User: The target is the BON domain-containing protein from Neorhodopirellula lusitana.

Target sequence: MRQSNPRLSNGWDPIQTRVQEVLDAASYTELQQISCERRRGIVFLSGDVSSEFMKQLAQESIRDVEGVSHLVNAIQVVDHV

Starting minibinder: GISVEVLLRAFAYSVRNVGTSRPVPPSRAVRRATREIQRALREARAILEANEGLSEAEKSSTFASLERIFSEVLARLRREAAERERRRRRRRQ

Every structure here is modelled, and every effect on binding comes from calculation rather than experiment.

The binder's I47, in helix 2, touches the target's Y28 and F53. What does I47W do?

Reply: This candidate is a poorer predicted binder. W47 keeps Y28 and hydrogen-bonds to the target's S27, but loses F53. The binder's N17 and V18 also reach the target's E52, yet the additions apparently cannot make up for a bulky ring displacing the fit against F53.

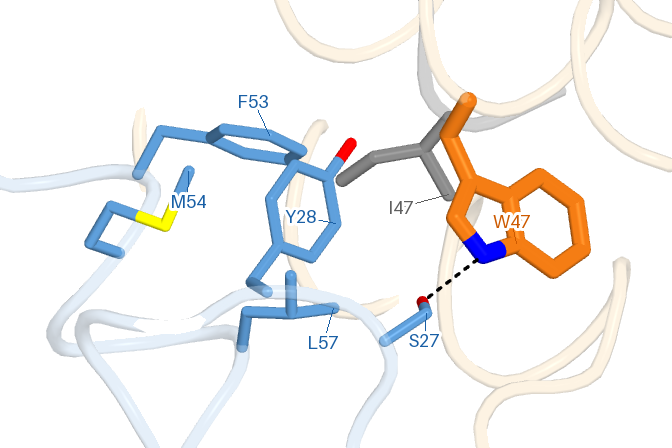
I47W is shown near S27, Y28 and F53, with the old side chain gray, the new one orange and target residues blue. Dashes in these pictures mark polar contacts in a single prediction; the discussion ignores those that don't recur across predictions.

User: In helix 1, the binder's A10 sits against the target's F53, Q56, L57 and E60. How does A10M fare?

Reply: It is predicted to bind far more weakly, and the model finds no reliable placement for it. Alanine's methyl group is closely surrounded, so methionine probably lacks room.

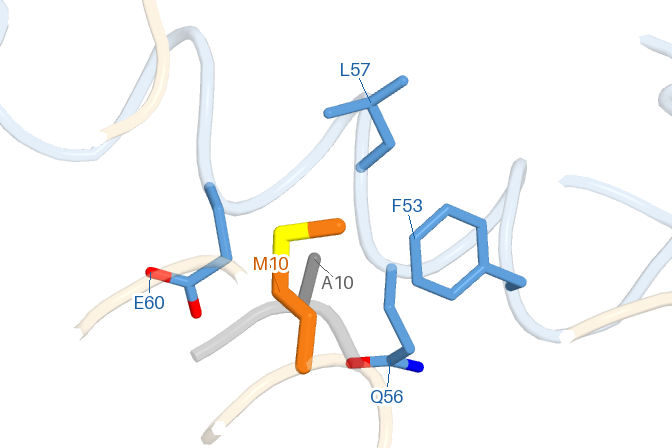
A10M is shown with the target's F53, Q56, L57 and E60.

User: What about I47P, replacing the isoleucine that meets the target's Y28 and F53?

Reply: Predicted binding is worse. P47 retains only Y28, and the binder's L7 also loses the target's F53. Proline has no backbone NH for a helical hydrogen bond, so it may distort helix 2 as well as leave F53 less covered.

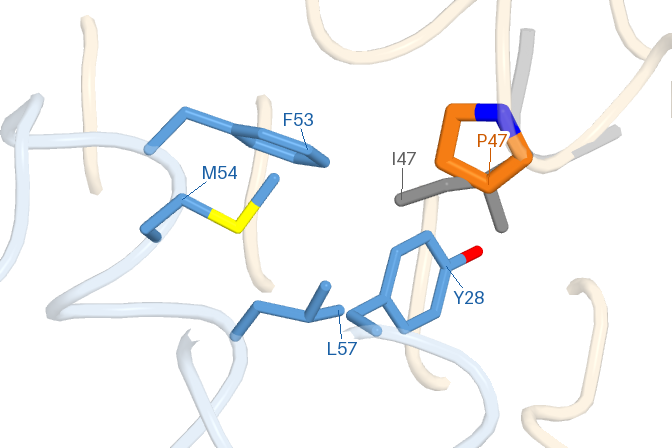
I47P is shown with the target's Y28, F53, M54 and L57.

User: The binder's L7, in helix 1, rests against the target's F53. What happens with L7K?

Reply: The candidate is a much poorer predicted binder, with no dependable bound arrangement. Leucine offers the aromatic ring a nonpolar surface, whereas lysine likely brings a charge that is costly to shield from water.

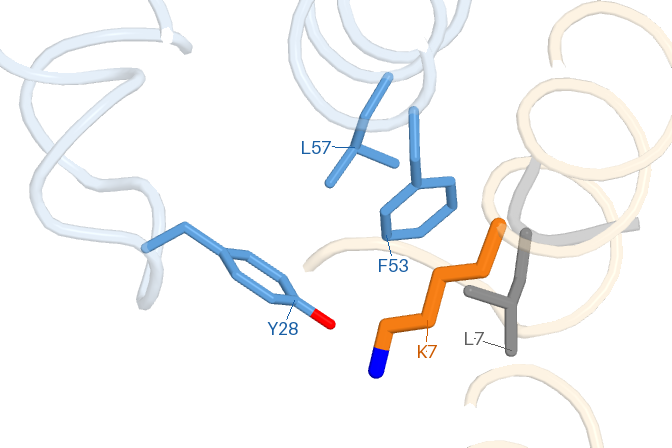
L7K is shown with the target's Y28, F53 and L57.

User: One helical turn along, the binder's F11 also contacts the target's F53. And F11H?

Reply: It is predicted to bind far worse, and its position on the target is uncertain. Histidine is aromatic but smaller and more polar, so it may be a poor substitute in the nonpolar cluster around F53.

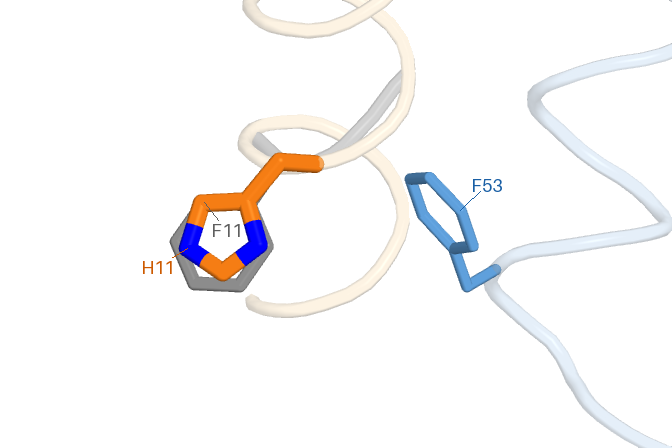
F11H is shown with the target's F53.

User: How does I47D change things, given isoleucine's contacts with the target's Y28 and F53?

Reply: Predicted binding becomes much weaker. D47 touches Y28 and hydrogen-bonds to the target's S27, but loses F53. The binder's N17 gains a hydrogen bond to the target's E52, and the binder's E43 a backbone hydrogen bond with Y28. Those gains probably cannot offset putting a carboxylate in a nonpolar spot.

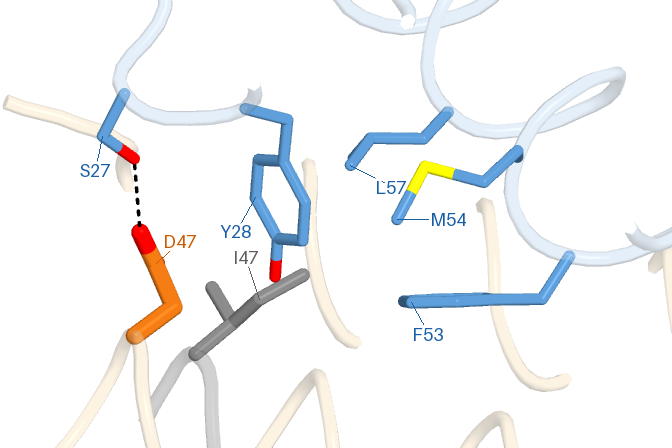
I47D is shown with the target's S27, Y28 and F53.

User: The binder's A10 has the target's acidic E60 as a neighbor, along with F53, Q56 and L57. What does A10R do?

Reply: This is a far poorer predicted binder, and the model cannot place it with confidence. Arginine could in principle pair with E60, but its bulk likely keeps helix 1 from settling against the target.

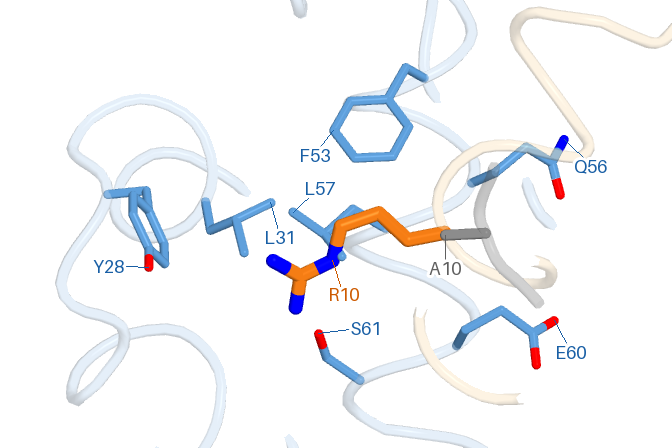
A10R is overlaid on the parent's pose, with the target's F53, Q56, L57 and E60.

User: The binder's R9, in helix 1, lies against the target's E60 and forms salt bridges with E60 and D64. What about R9F?

Reply: It is predicted to bind much more weakly. F9 still touches E60, but the salt bridges are gone. The binder's A10 and Y13 also lose E60, and its S14 loses the target's Q56. This suggests that the charge pairing holds a whole stretch of helix 1 in place.

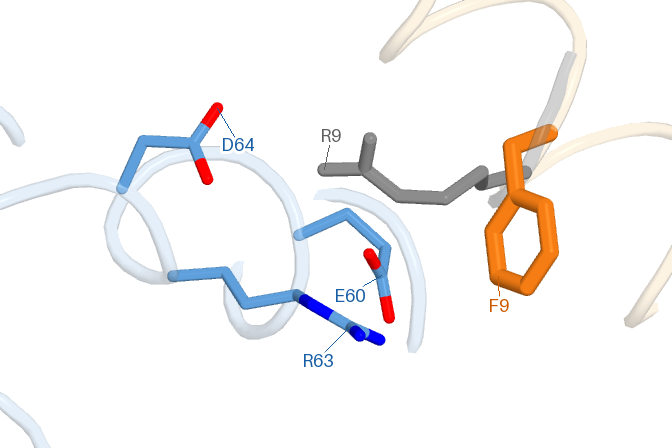
R9F is shown with the target's E60, R63 and D64.

User: How does A10I fare, where alanine meets the target's F53, Q56, L57 and E60?

Reply: Predicted binding is far worse, with no trustworthy pose. Isoleucine is nonpolar but branches right next to the backbone. Alongside methionine and arginine, it points to size as the obstacle.

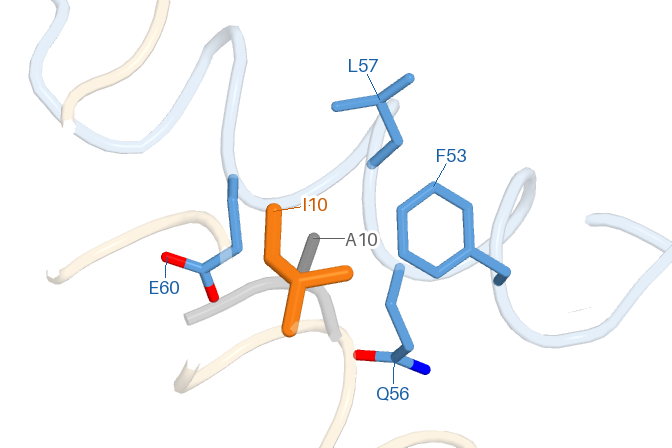
A10I is shown with the target's F53, Q56, L57 and E60.

User: In helix 2, the binder's A44 touches the target's F53. What happens with A44R?

Reply: The candidate is a much poorer predicted binder, and no convincing complex emerges. Alanine probably lets the ring of F53 come close to the helix, where a long, charged arginine would get in its way.

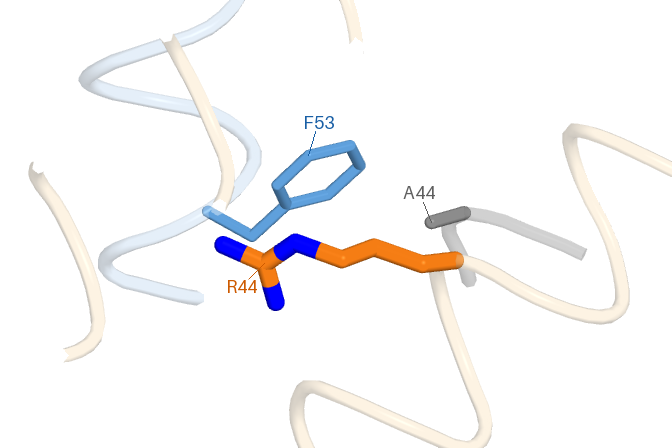
A44R is shown with the target's F53.

User: The binder's I2, in the loop before helix 1, contacts the target's Y28 and L57. What does I2Y do?

Reply: This one is predicted to bind more tightly, and it becomes the parent. Y2 keeps Y28 and L57 and also reaches the target's S61, although the binder's A40 loses the target's F53. The loop seems to have room for a larger ring that covers more of the target.

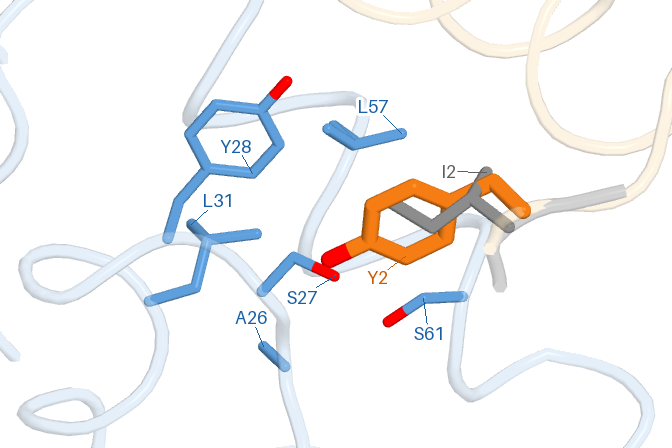
I2Y is shown with the target's Y28, L57 and S61.

User: In this parent, the binder's A10 still meets the target's F53, Q56, L57 and E60. And A10G?

Reply: It is predicted to bind far more weakly. G10 only grazes Q56 and E60. Removing the methyl group likely leaves a gap, and glycine also tends to destabilize helices. Since the larger residues fare badly too, the site appears sized for alanine.

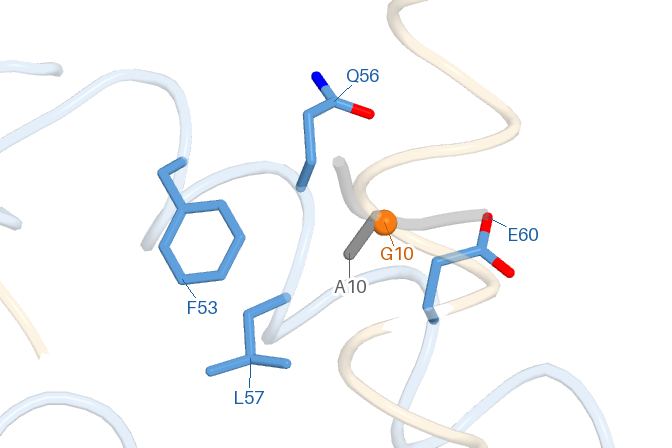
A10G is shown with the target's F53, Q56, L57 and E60.

User: The binder's E43, in helix 2, hydrogen-bonds to the target's S51 and touches F53. What about E43T?

Reply: Predicted binding is about the same, so the parent keeps E43. T43 contacts the target's Y28 and F53, and the binder's A40 regains F53. The S51 hydrogen bond disappears, as does the one from the binder's R39 to the backbone of the target's S50. Added nonpolar contact may roughly balance the polar losses.

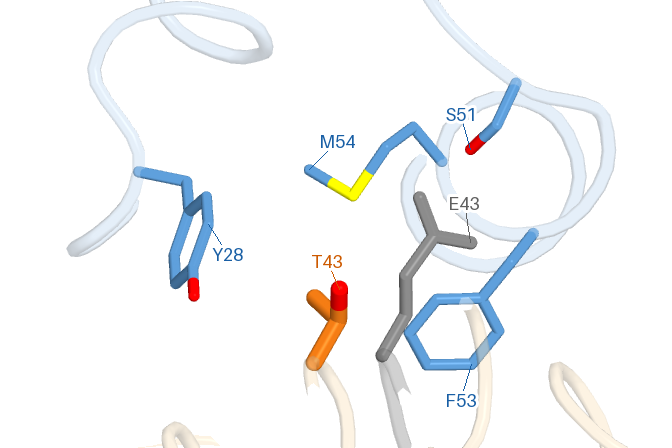
E43T is shown with the target's Y28, S51 and F53.

User: The binder's I47 still lies against the target's Y28 and F53. How does I47V fare?

Reply: The candidate is a better predicted binder and becomes the parent, carrying I2Y with it. V47 keeps both Y28 and F53, unlike tryptophan, proline or aspartate. The binder's A10 loses F53, so the contacts alone do not explain the gain. A slightly smaller nonpolar side chain may simply fit more comfortably.

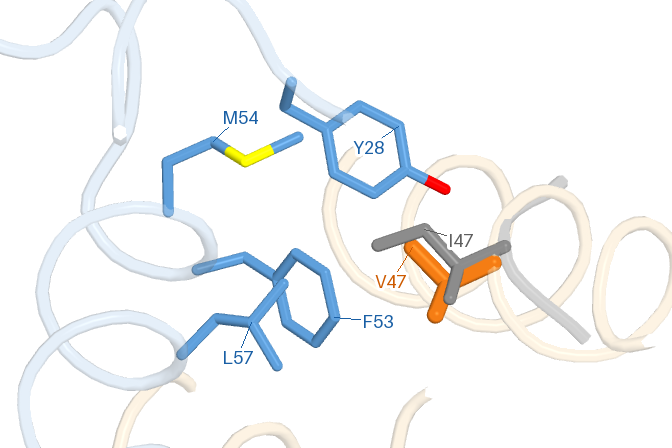
I47V is shown with the target's Y28, F53, M54 and L57.

User: What does A44F do, replacing the binder's alanine beside the target's F53?

Reply: It is predicted to bind much worse. F44 touches F53, and the binder's A10 regains that contact, but its L7 loses F53 and its Y2 loses the target's Y28. The added ring probably crowds the interface out of position, which agrees with the arginine result.

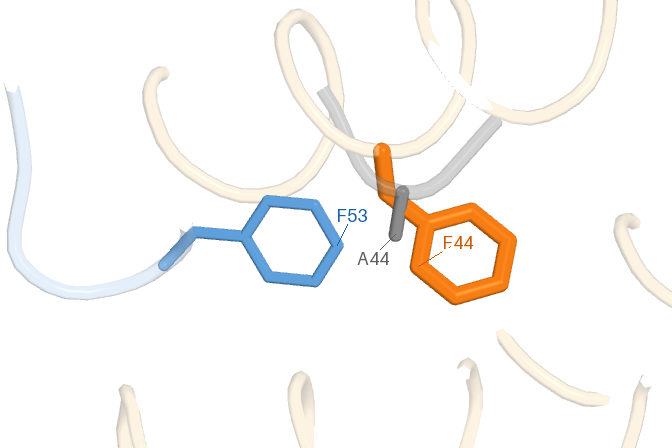
A44F is shown with the target's F53.

User: The binder's S14, in helix 1, contacts the target's E52, F53 and Q56. What happens with S14K?

Reply: Predicted binding is far weaker, and the model settles on no reliable pose. Despite the nearby negative charge of E52, lysine is likely too long for the space serine occupies.

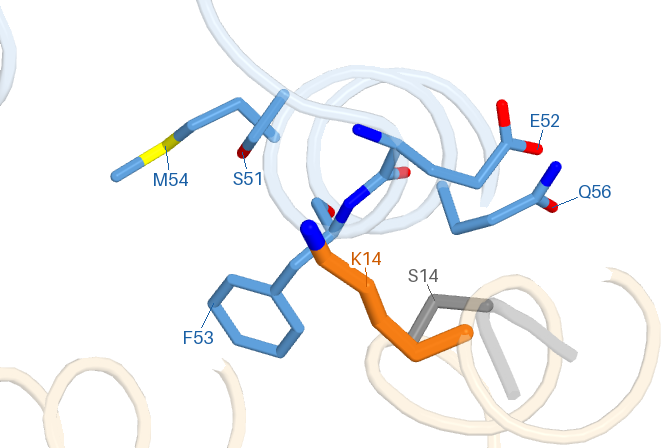
S14K is overlaid on the parent's pose, with the target's E52, F53 and Q56.

User: And S14A, at that same spot against the target's E52, F53 and Q56?

Reply: It is predicted to bind about as well as the parent, which keeps S14. A14 preserves the same contacts, suggesting that serine's small size matters more than its hydroxyl group.

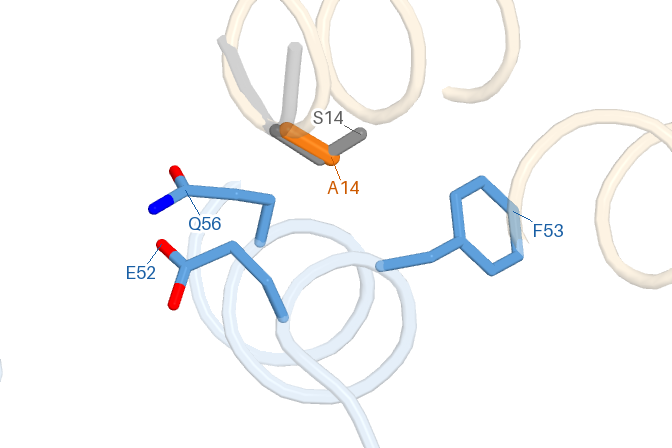
S14A is shown with the target's E52, F53 and Q56.

User: What about S14I, again replacing the serine that meets the target's E52, F53 and Q56?

Reply: This is a far poorer predicted binder. I14 keeps E52 and F53 but loses Q56. The binder's Y2 shifts from the target's Y28 to A26 and L31, its V6 reaches the target's S61, and its L7 loses F53. Such distant changes suggest that the branched side chain pushes helix 1 out of its seat.

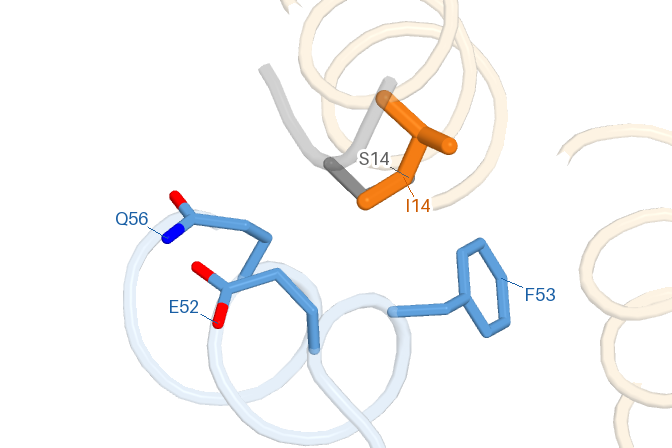
S14I is shown with the target's E52, F53 and Q56.

User: In the current parent, the binder's F11 only brushes the target's F53. How does F11L fare?

Reply: It is predicted to bind much more weakly. L11 and the binder's A10 contact F53, and the binder's N17 hydrogen-bonds to the target's E52, but the binder's L7 and V47 both lose F53. Given the histidine result as well, phenylalanine may matter by supporting the binder residues around that ring more than by touching it.

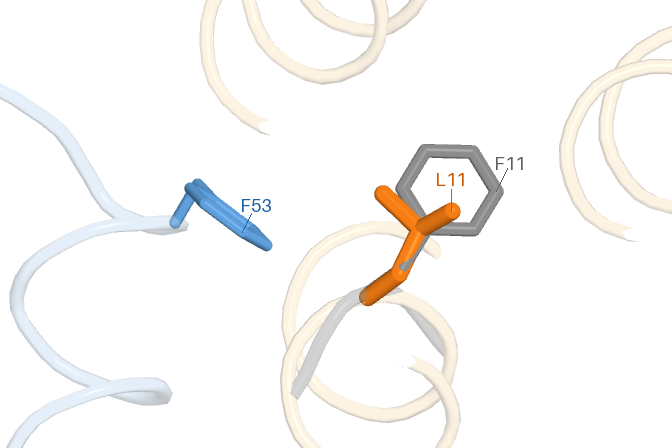
F11L is shown with the target's F53.

User: Which design comes out best, and what does this target want from a binder?

Reply: The best design combines I2Y and I47V. It is predicted to bind far better than the start, with a confidently modelled interface.

Final sequence: GYSVEVLLRAFAYSVRNVGTSRPVPPSRAVRRATREIQRALREARAVLEANEGLSEAEKSSTFASLERIFSEVLARLRREAAERERRRRRRRQ

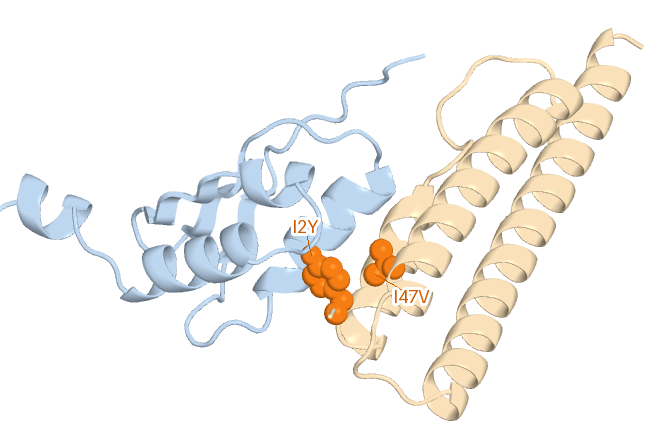
The final complex is shown with the target pale blue, the binder pale orange and the side chains that differ from the start as orange spheres.

The predictions favor a close, mostly nonpolar fit around the target's F53, Y28 and L57. On the binder, that means leucine at 7, a compact valine at 47, phenylalanine at 11 in a likely supporting role, and tyrosine at 2 reaching across to the target's S61. Where the binder's helices approach the target closely, small residues are favored: alanine at 10 and 44, and serine or alanine at 14.

The predictions also favor arginine at binder position 9, paired with the target's E60 and D64 even though the target's like-charged R63 is close. The binder's V6 and Y13 also meet E60, but their roles are untested. Binder position 43 accepts either glutamate or threonine.

The changes to avoid in the binder are bulk at 10, 14 or 44, glycine at 10, histidine or leucine at 11, a charge at 7 or 47, proline or tryptophan at 47, and loss of the salt bridges at 9. In these models, extra hydrogen bonds elsewhere do not make up for a disturbed fit around the target's F53.